Side-chain swaps in a nanobody against a Tetragenococcus RelE/ParE toxin

This site mixes acidic, basic and nonpolar side chains, so a binder must cover greasy surface without leaving charges buried and unpaired. The target is a RelE/ParE family toxin from a type II toxin-antitoxin system of Tetragenococcus, and the binder is a nanobody. All structures and changes in binding described here are computed, not measured.

Target sequence: MKRVIFDWDNIFDRFLEQLDVETKVILLRRIKAIENVGIMDASQRQWVKLLNKREKLFEIRARSKQFFPRAIYFQVKGNLYFITHGFNKKSNKTPNQEIERGIKRKRLFLRKKEGEKDE

Starting nanobody: EVQLVESGGGLVQAGGSLGLSCSASGLLLDVKTTGWYRQAPGKQREFVARIDDDGDTDYADTVKGRFTISRDNAKNTVYLQMNSLKPEDTAVYYCSSGRYFGPTYWGQGTLVTVSS

In silico complex, binder last:
């Protein structure tokens, strides 16, 4: 069935809503395909890429006729992954600003999860 | 901006039928688990039915065989068909939608009243 699970919050939902229909469908189908085949197979197919080794940030990759959508994610635990945000890649030098954005969002997620534990 | 809007609530006699709708904006229901909860006055909110992103359904025991949940992806809408209604089904019905561990979104609710 599903080998890995991606989840996200309203930030990625908003990005998906802003996409044209073709790009949105392609990206969502890619996400579902990765969930079914797992990260190892997705990596062999170049559907995911390591962006930052120290922070363990990765991106999901897709291509539509007009755009190269990307979704940055990190592993929460086990087979559970969180997508911090998405963007359309416009040039070869996309990752640094988006990587920093992903790191900030990862830290916010972990802080919120820590706060829920203290309830 | 995410919104879930319930509609279809009303007054119905026991034994009757009623259909509820939950329309979404700001998210796609076909990638979420979406469902219905209900809350009678003075009681805790309780699960009624849900449909996941694969289309698999689950129901509370108290409604199995009487209620059917379904999804129309083209309309971004989830439905709850309620048959053989009982006075015990009287409640405010809430639509909810989320994925696995991210946020769950809620609607404002629609009142269903079943008279004897």
């Amino acid at each position: 069935m599903k080998r890995v699970i991606f989840d996200w919050d309203n930030i990625f939902d908003r990005f998906l809503e802003q996409l044209d229909v073709e790009t949105k469908v392609i990206l969502l189908r890619r996400i579902k395909a990765i969930e079914n085949v797992g990260i190892m197979d997705a990596s062999q197919r170049q559907w995911v890429k390591l962006l930052n080794k120290r922070e363990k940030l990765f991106e999901i990759r897709a291509r539509s006729k007009q755009f190269f959508p990307r979704a940055i994610y990190f592993q929460v635990k086990g087979n559970l992954y969180f997508i911090t945000h998405g963007f359309n890649k416009k040039s070869n030098k996309t990752p640094n600003q988006e990587i920093e954005r992903g790191i900030k969002r990862k830290r916010l997620f972990l802080r919120k999860k820590e706060g829920e534990k203290d309830e | 901006e995410v919104q879930l809007v319930e509609s279809g609530g009303g007054l119905v006699q026991a034994g009757g039928s009623l259909g509820l709708s939950c329309s979404a904006s700001g998210l796609l229901l076909d990638v979420k688990t979406t469902g219905w909860y209900r809350q009678a006055p003075g009681k805790q909110r309780e699960f009624v039915a849900r449909i996941d992103d694969d289309g698999d359904t689950d129901y509370a025991d108290t409604v199995k065989g009487r209620f059917t949940i379904s999804r129309d992806n083209a309309k971004n809408t989830v439905y709850l068909q309620m048959n053989s209604l009982k006075p015990e089904d009287t409640a405010v019905y809430y639509c909810s939608s989320g994925r696995y561990f991210g946020p769950t979104y809620w609607g404002q609710g629609t009142l269903v009243t079943v008279s004897s």

Numbering runs sequentially along each chain, not by an antibody scheme. Every swap is in the binder, and each mutant is made from the running best, initially the starting nanobody.

Mutant 1. Where L28E and F101H are made, predicted affinity falls sharply. In the starting design, binder L28 in CDR1 rests against target K24, while F101 in CDR3 sits among target D7, V76, L80, F82 and F109. The mutant cannot be placed reliably on the target. Both swaps make a nonpolar contact residue more polar, and either could be responsible.

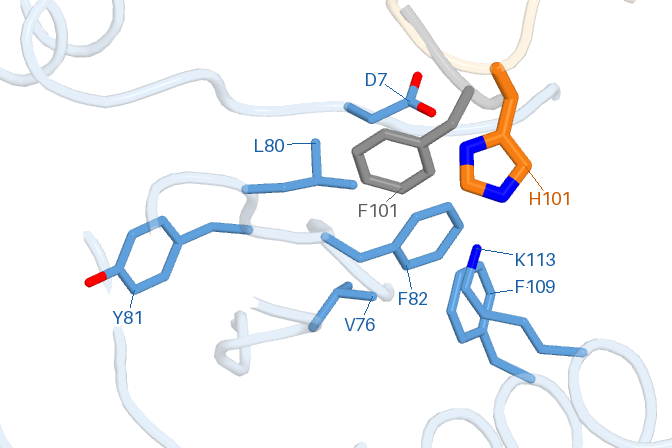
F101H near target D7, V76, L80, F82 and F109, with the old side chain gray, the new one orange and target residues blue. Each close-up shows one of several predicted models, with close polar atoms joined by dashes; the description keeps to bonds found in a majority of the models.

Mutant 2. From what the model says, P103D likely diminishes binding greatly. Binder P103 in CDR3 has no consistent target partner, and the mutant has no dependable bound structure, so contacts do not explain the loss. Proline may shape the loop, or aspartate may be unwelcome near target D9.

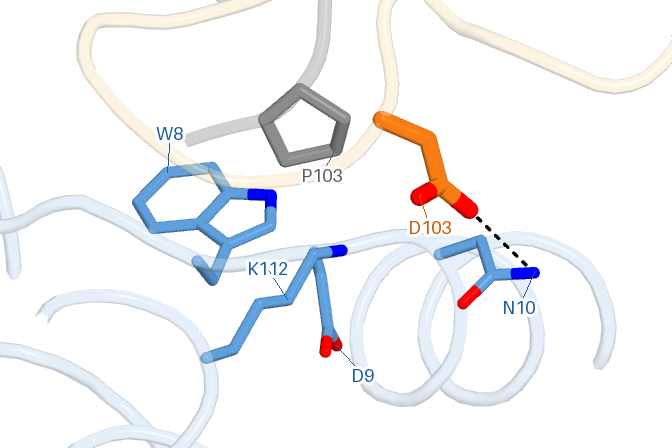
P103D beside target W8, D9, N10 and K112.

Mutant 3. The predicted effect of D30F on binding is strongly negative. Binder D30 in CDR1 only grazes target K32, and with phenylalanine there, no convincing complex emerges. The swap trades a small acid for a bulky ring, but so faint an original contact leaves the cause unclear.

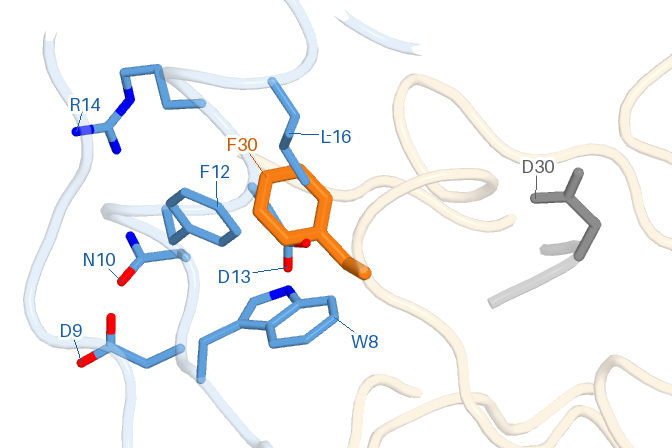
D30F in an overlay of the two designs, with target W8, N10, F12, D13 and L16.

Mutant 4. The binder carrying F101Y and Y105V is predicted to underperform the running best. Binder Y101 keeps the backbone hydrogen bond to target D7 and still meets L80, but exchanges target V76, F82 and F109 for K113. In CDR3, V105 loses the tyrosine's packing and hydrogen bond with target N10. A hydroxyl may suit the nonpolar patch poorly, though either swap could account for the drop.

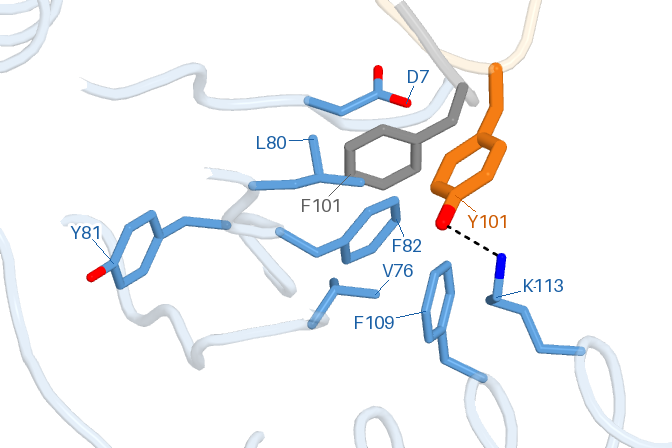
F101Y among target D7, L80, F82, F109 and K113.

Mutant 5. Where R99Y and P103N are made, modelled affinity declines. Binder R99 in CDR3 hydrogen bonds to the backbone of target F6, lies against W8 and forms a salt bridge with E35, whereas binder P103 has no regular partner. Tyrosine cannot supply that salt bridge, and asparagine may loosen the loop, but the mutant's placement is too uncertain to tell.

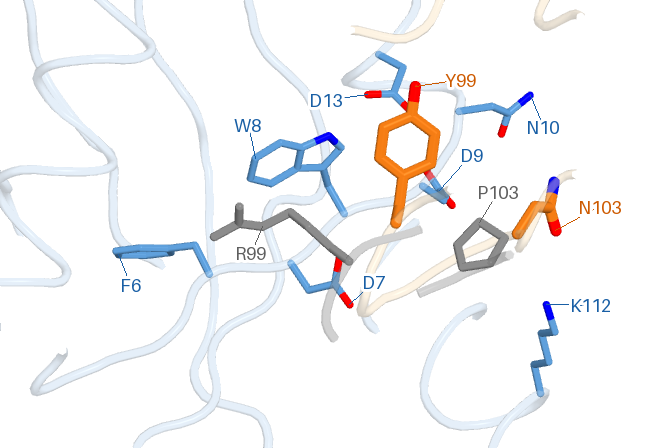
R99Y and P103N in an overlay, with target F6, D7, W8 and N10.

Mutant 6. According to the model, D53P with Y105V likely weakens binding severely. Binder D53 in CDR2 pairs with target K2, and binder Y105 hydrogen bonds to the backbone of target N10. Neither new side chain can make those bonds, and proline may also distort CDR2. No reliable binding geometry is found.

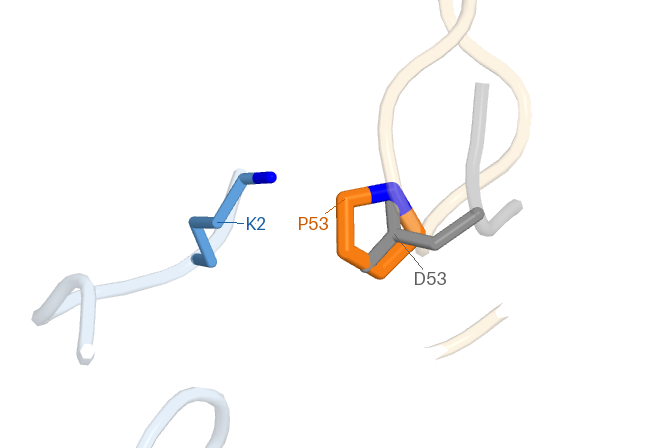
D53P next to target K2.

Mutant 7. The computed effect of K32Y and Y100R on binding is strongly negative. Beforehand, binder K32 in CDR1 forms a salt bridge with target D13, and Y100 in CDR3 lies on target I5 and D7, with a backbone hydrogen bond to the latter. The mutant has no well-defined position on the target, and the loss cannot be assigned to either swap.

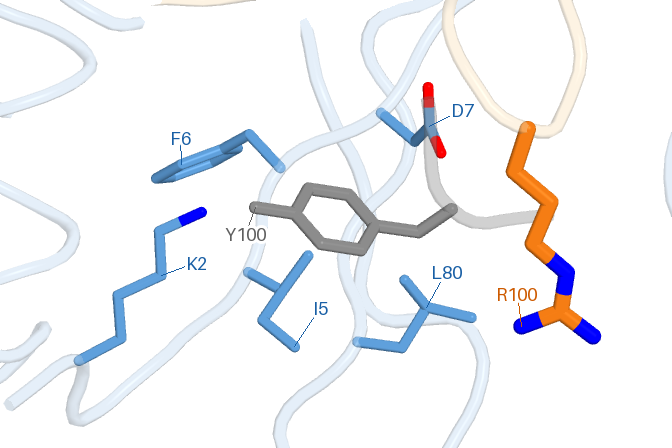
Y100R near target I5, F6, D7 and L80.

Mutant 8. The binder carrying D30F and K32Y is predicted to outperform the running best, and both swaps are carried forward. Where D30 only brushed target K32, binder F30 packs against target L28 and K32. Binder Y32 replaces the salt bridge to target D13 with packing and hydrogen bonds to W8 and D13. Binder D53 also gains a salt bridge to target K32, and the backbone of binder E1 bonds to target E17. Since D30F alone is harmful, the phenylalanine appears to need the tyrosine, perhaps to seat CDR1 against the target's helices.

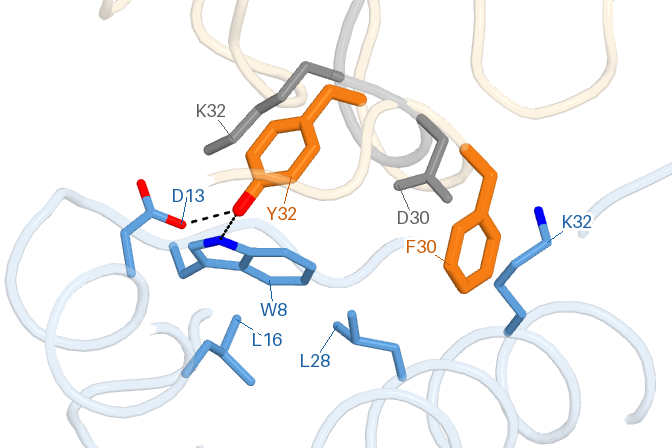
D30F and K32Y with target W8, D13, L16, L28 and K32.

Mutant 9. Where Y100R and P103D are made, predicted affinity is roughly preserved, and the running best is unchanged. Binder R100 gives up the tyrosine's contacts with target I5, D7 and L80 for a glancing approach to D7, while binder D103 newly meets target N10. Binder V2 and L28 gain packing against target E17 and V25, respectively, but binder Y32 lets go of target W8 and binder E1 loses its bond to E17. The gains and losses seem to cancel.

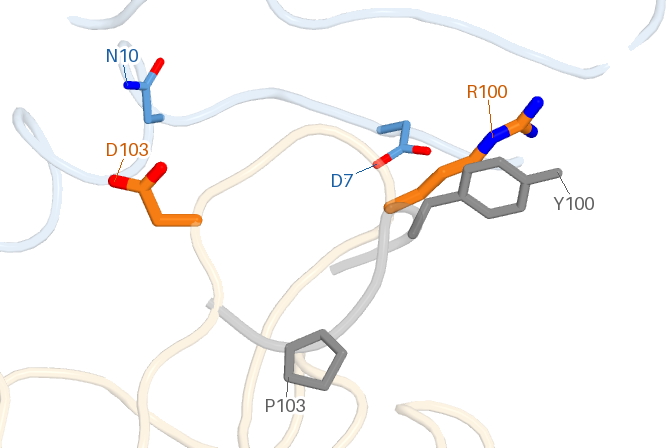
Y100R and P103D in an overlay, with target D7 and N10.

Mutant 10. The model suggests that Y32R with Y100M greatly diminishes binding. The swaps remove the binder rings that cover target W8 and D13 (from position 32) and target I5, D7 and L80 (from position 100), and no trustworthy complex results. Arginine could in principle pair with target D13, but that possibility does not rescue this combination.

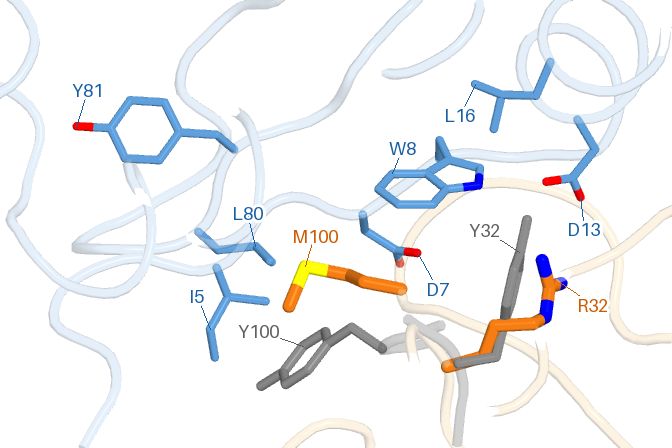
Y32R and Y100M in an overlay, with target I5, D7, W8, D13 and L80.

Mutant 11. The expected effect of F30W and D54T on binding is negative. Binder W30 touches target L28 and K32, as phenylalanine does. In CDR2, however, T54 loses the aspartate's salt bridges to target K2 and K32, and binder D53 also parts from K2. Lost charge pairing is the more evident explanation, although the larger ring may contribute.

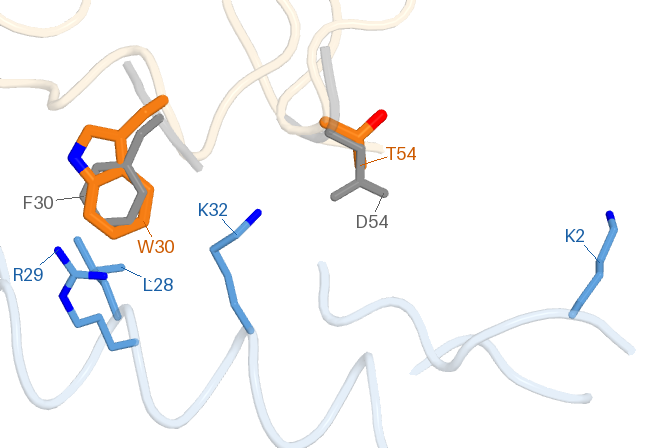
F30W and D54T beside target K2, L28, R29 and K32.

Mutant 12. The binder carrying Y100E and Y105R underperforms the running best in predicted binding. Binder E100 keeps the backbone hydrogen bond to target D7, but loses the ring's packing and sets one carboxylate beside another. Binder R105 replaces the tyrosine's packing and hydrogen bond at target D13 with salt bridges to D13 and E17. Repulsion at D7 may outweigh these new pairs, though neither swap is tested alone.

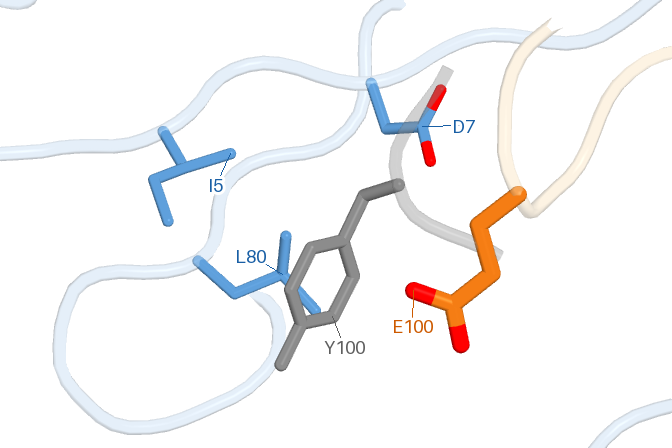
Y100E with target I5, D7 and L80.

Mutant 13. Where Y32H is made, computed affinity drops steeply. The nanobody sits differently on the target, and binder H32 hydrogen bonds to target D7 instead of engaging W8 and D13. This single swap suggests that tyrosine's longer reach and hydroxyl help set the orientation in a way that a smaller ring cannot.

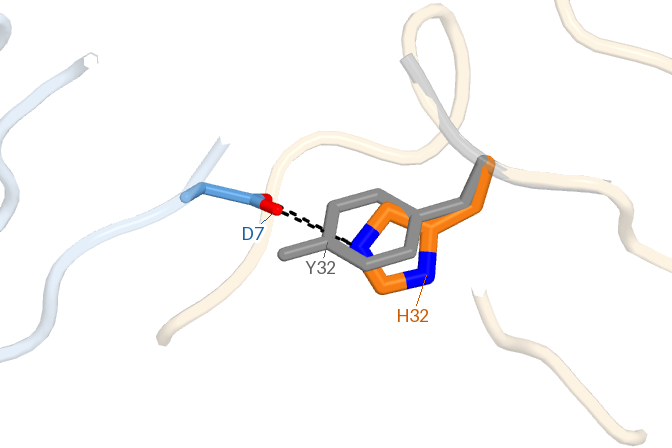
Y32H in an overlay, with target D7.

Mutant 14. By the model's account, V31N likely causes a large loss of binding. Binder V31 in CDR1 nestles among target W8, L28 and K32, whereas the asparagine mutant cannot be docked with confidence. An amide probably pays too much for shedding water in this largely nonpolar spot.

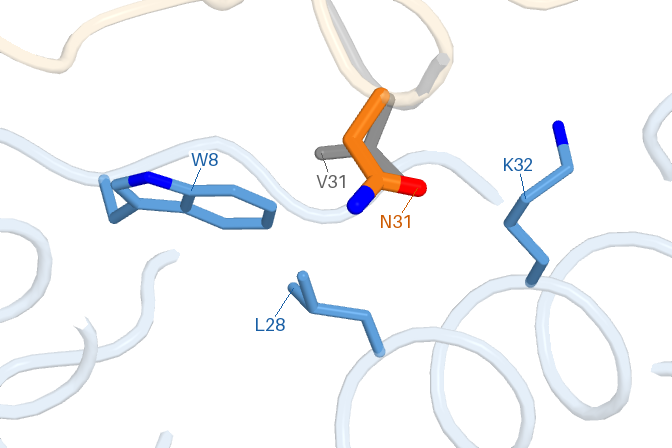
V31N in an overlay, with target W8, L28 and K32.

Mutant 15. The predicted effect of Y100R on binding is positive, and the swap is carried forward. Binder R100 only skims target D7 and L80, losing the tyrosine's packing and backbone hydrogen bond, so its own contacts do not explain the gain. Elsewhere, binder R99 moves its salt bridge from target E35 to D7, binder V2 gains a backbone hydrogen bond to target E17, and binder L28 reaches target V25, although binder Y32 leaves target W8. The benefit may come from this resettling or from added positive charge near D7. Comparison with mutant 9 implies that P103D cancels it.

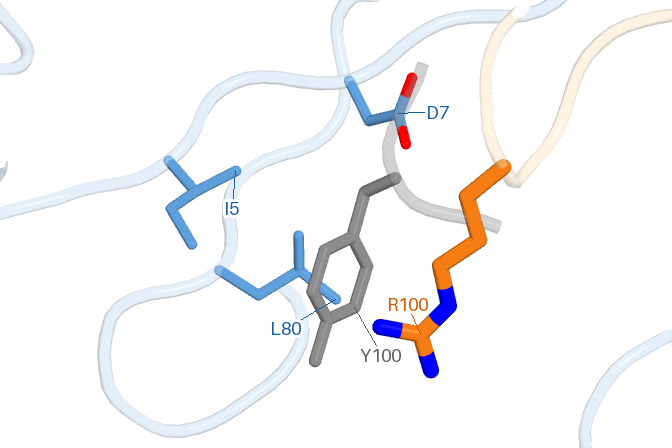
Y100R with target I5, D7 and L80.

Mutant 16. The binder carrying R99Q falls far short of the running best in predicted binding. Binder R99 hydrogen bonds to the backbone of target F6, lies along D7 and W8, and pairs its charge with D7. The glutamine mutant yields no credible arrangement, suggesting that a shorter, neutral side chain cannot fill these roles.

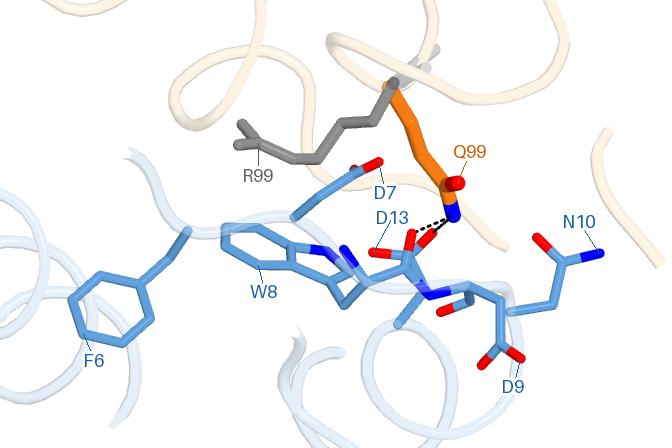
R99Q in an overlay, with target F6, D7 and W8.

The best design overall is mutant 15, which carries D30F, K32Y and Y100R. Its interface is modelled with confidence, and it is predicted to bind far better than the starting nanobody.

Final sequence: EVQLVESGGGLVQAGGSLGLSCSASGLLLFVYTTGWYRQAPGKQREFVARIDDDGDTDYADTVKGRFTISRDNAKNTVYLQMNSLKPEDTAVYYCSSGRRFGPTYWGQGTLVTVSS

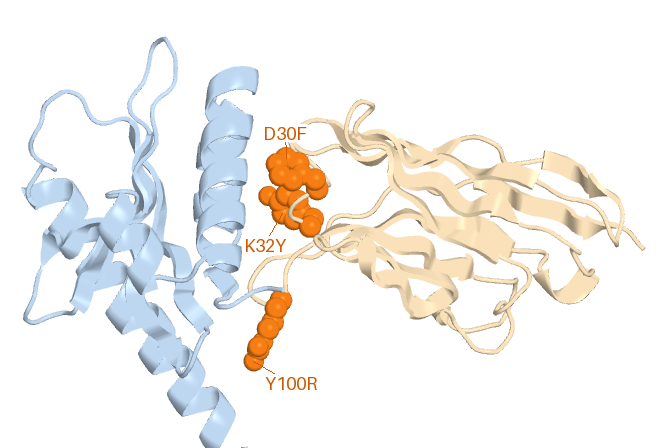
The whole final complex, with the target pale blue, the binder pale orange and the side chains from D30F, K32Y and Y100R as orange spheres.

For this target, the predictions favor a CDR1 rich in nonpolar and aromatic side chains. Binder L28, F30 and V31 together cover target K24, V25, L28 and K32, while binder Y32 packs and hydrogen bonds at target D13. In CDR2, aspartates at 53 and 54 complement target K2 and K32. In CDR3, the predictions favor arginine at 99 along target F6, D7 and W8, phenylalanine at 101 against target L80, F82 and F109, proline at 103 and tyrosine at 105. Support for binder positions 28, 53, 54, 101 and 105 is less direct, because they change only in double mutants.

The predictions disfavor asparagine at binder position 31, histidine at 32, a neutral residue at 99, and an acid at 103 or, less certainly, at 100. They also favor judging swaps in context: F30 helps only in the company of Y32, and R100 brings a gain only in the design that already has both.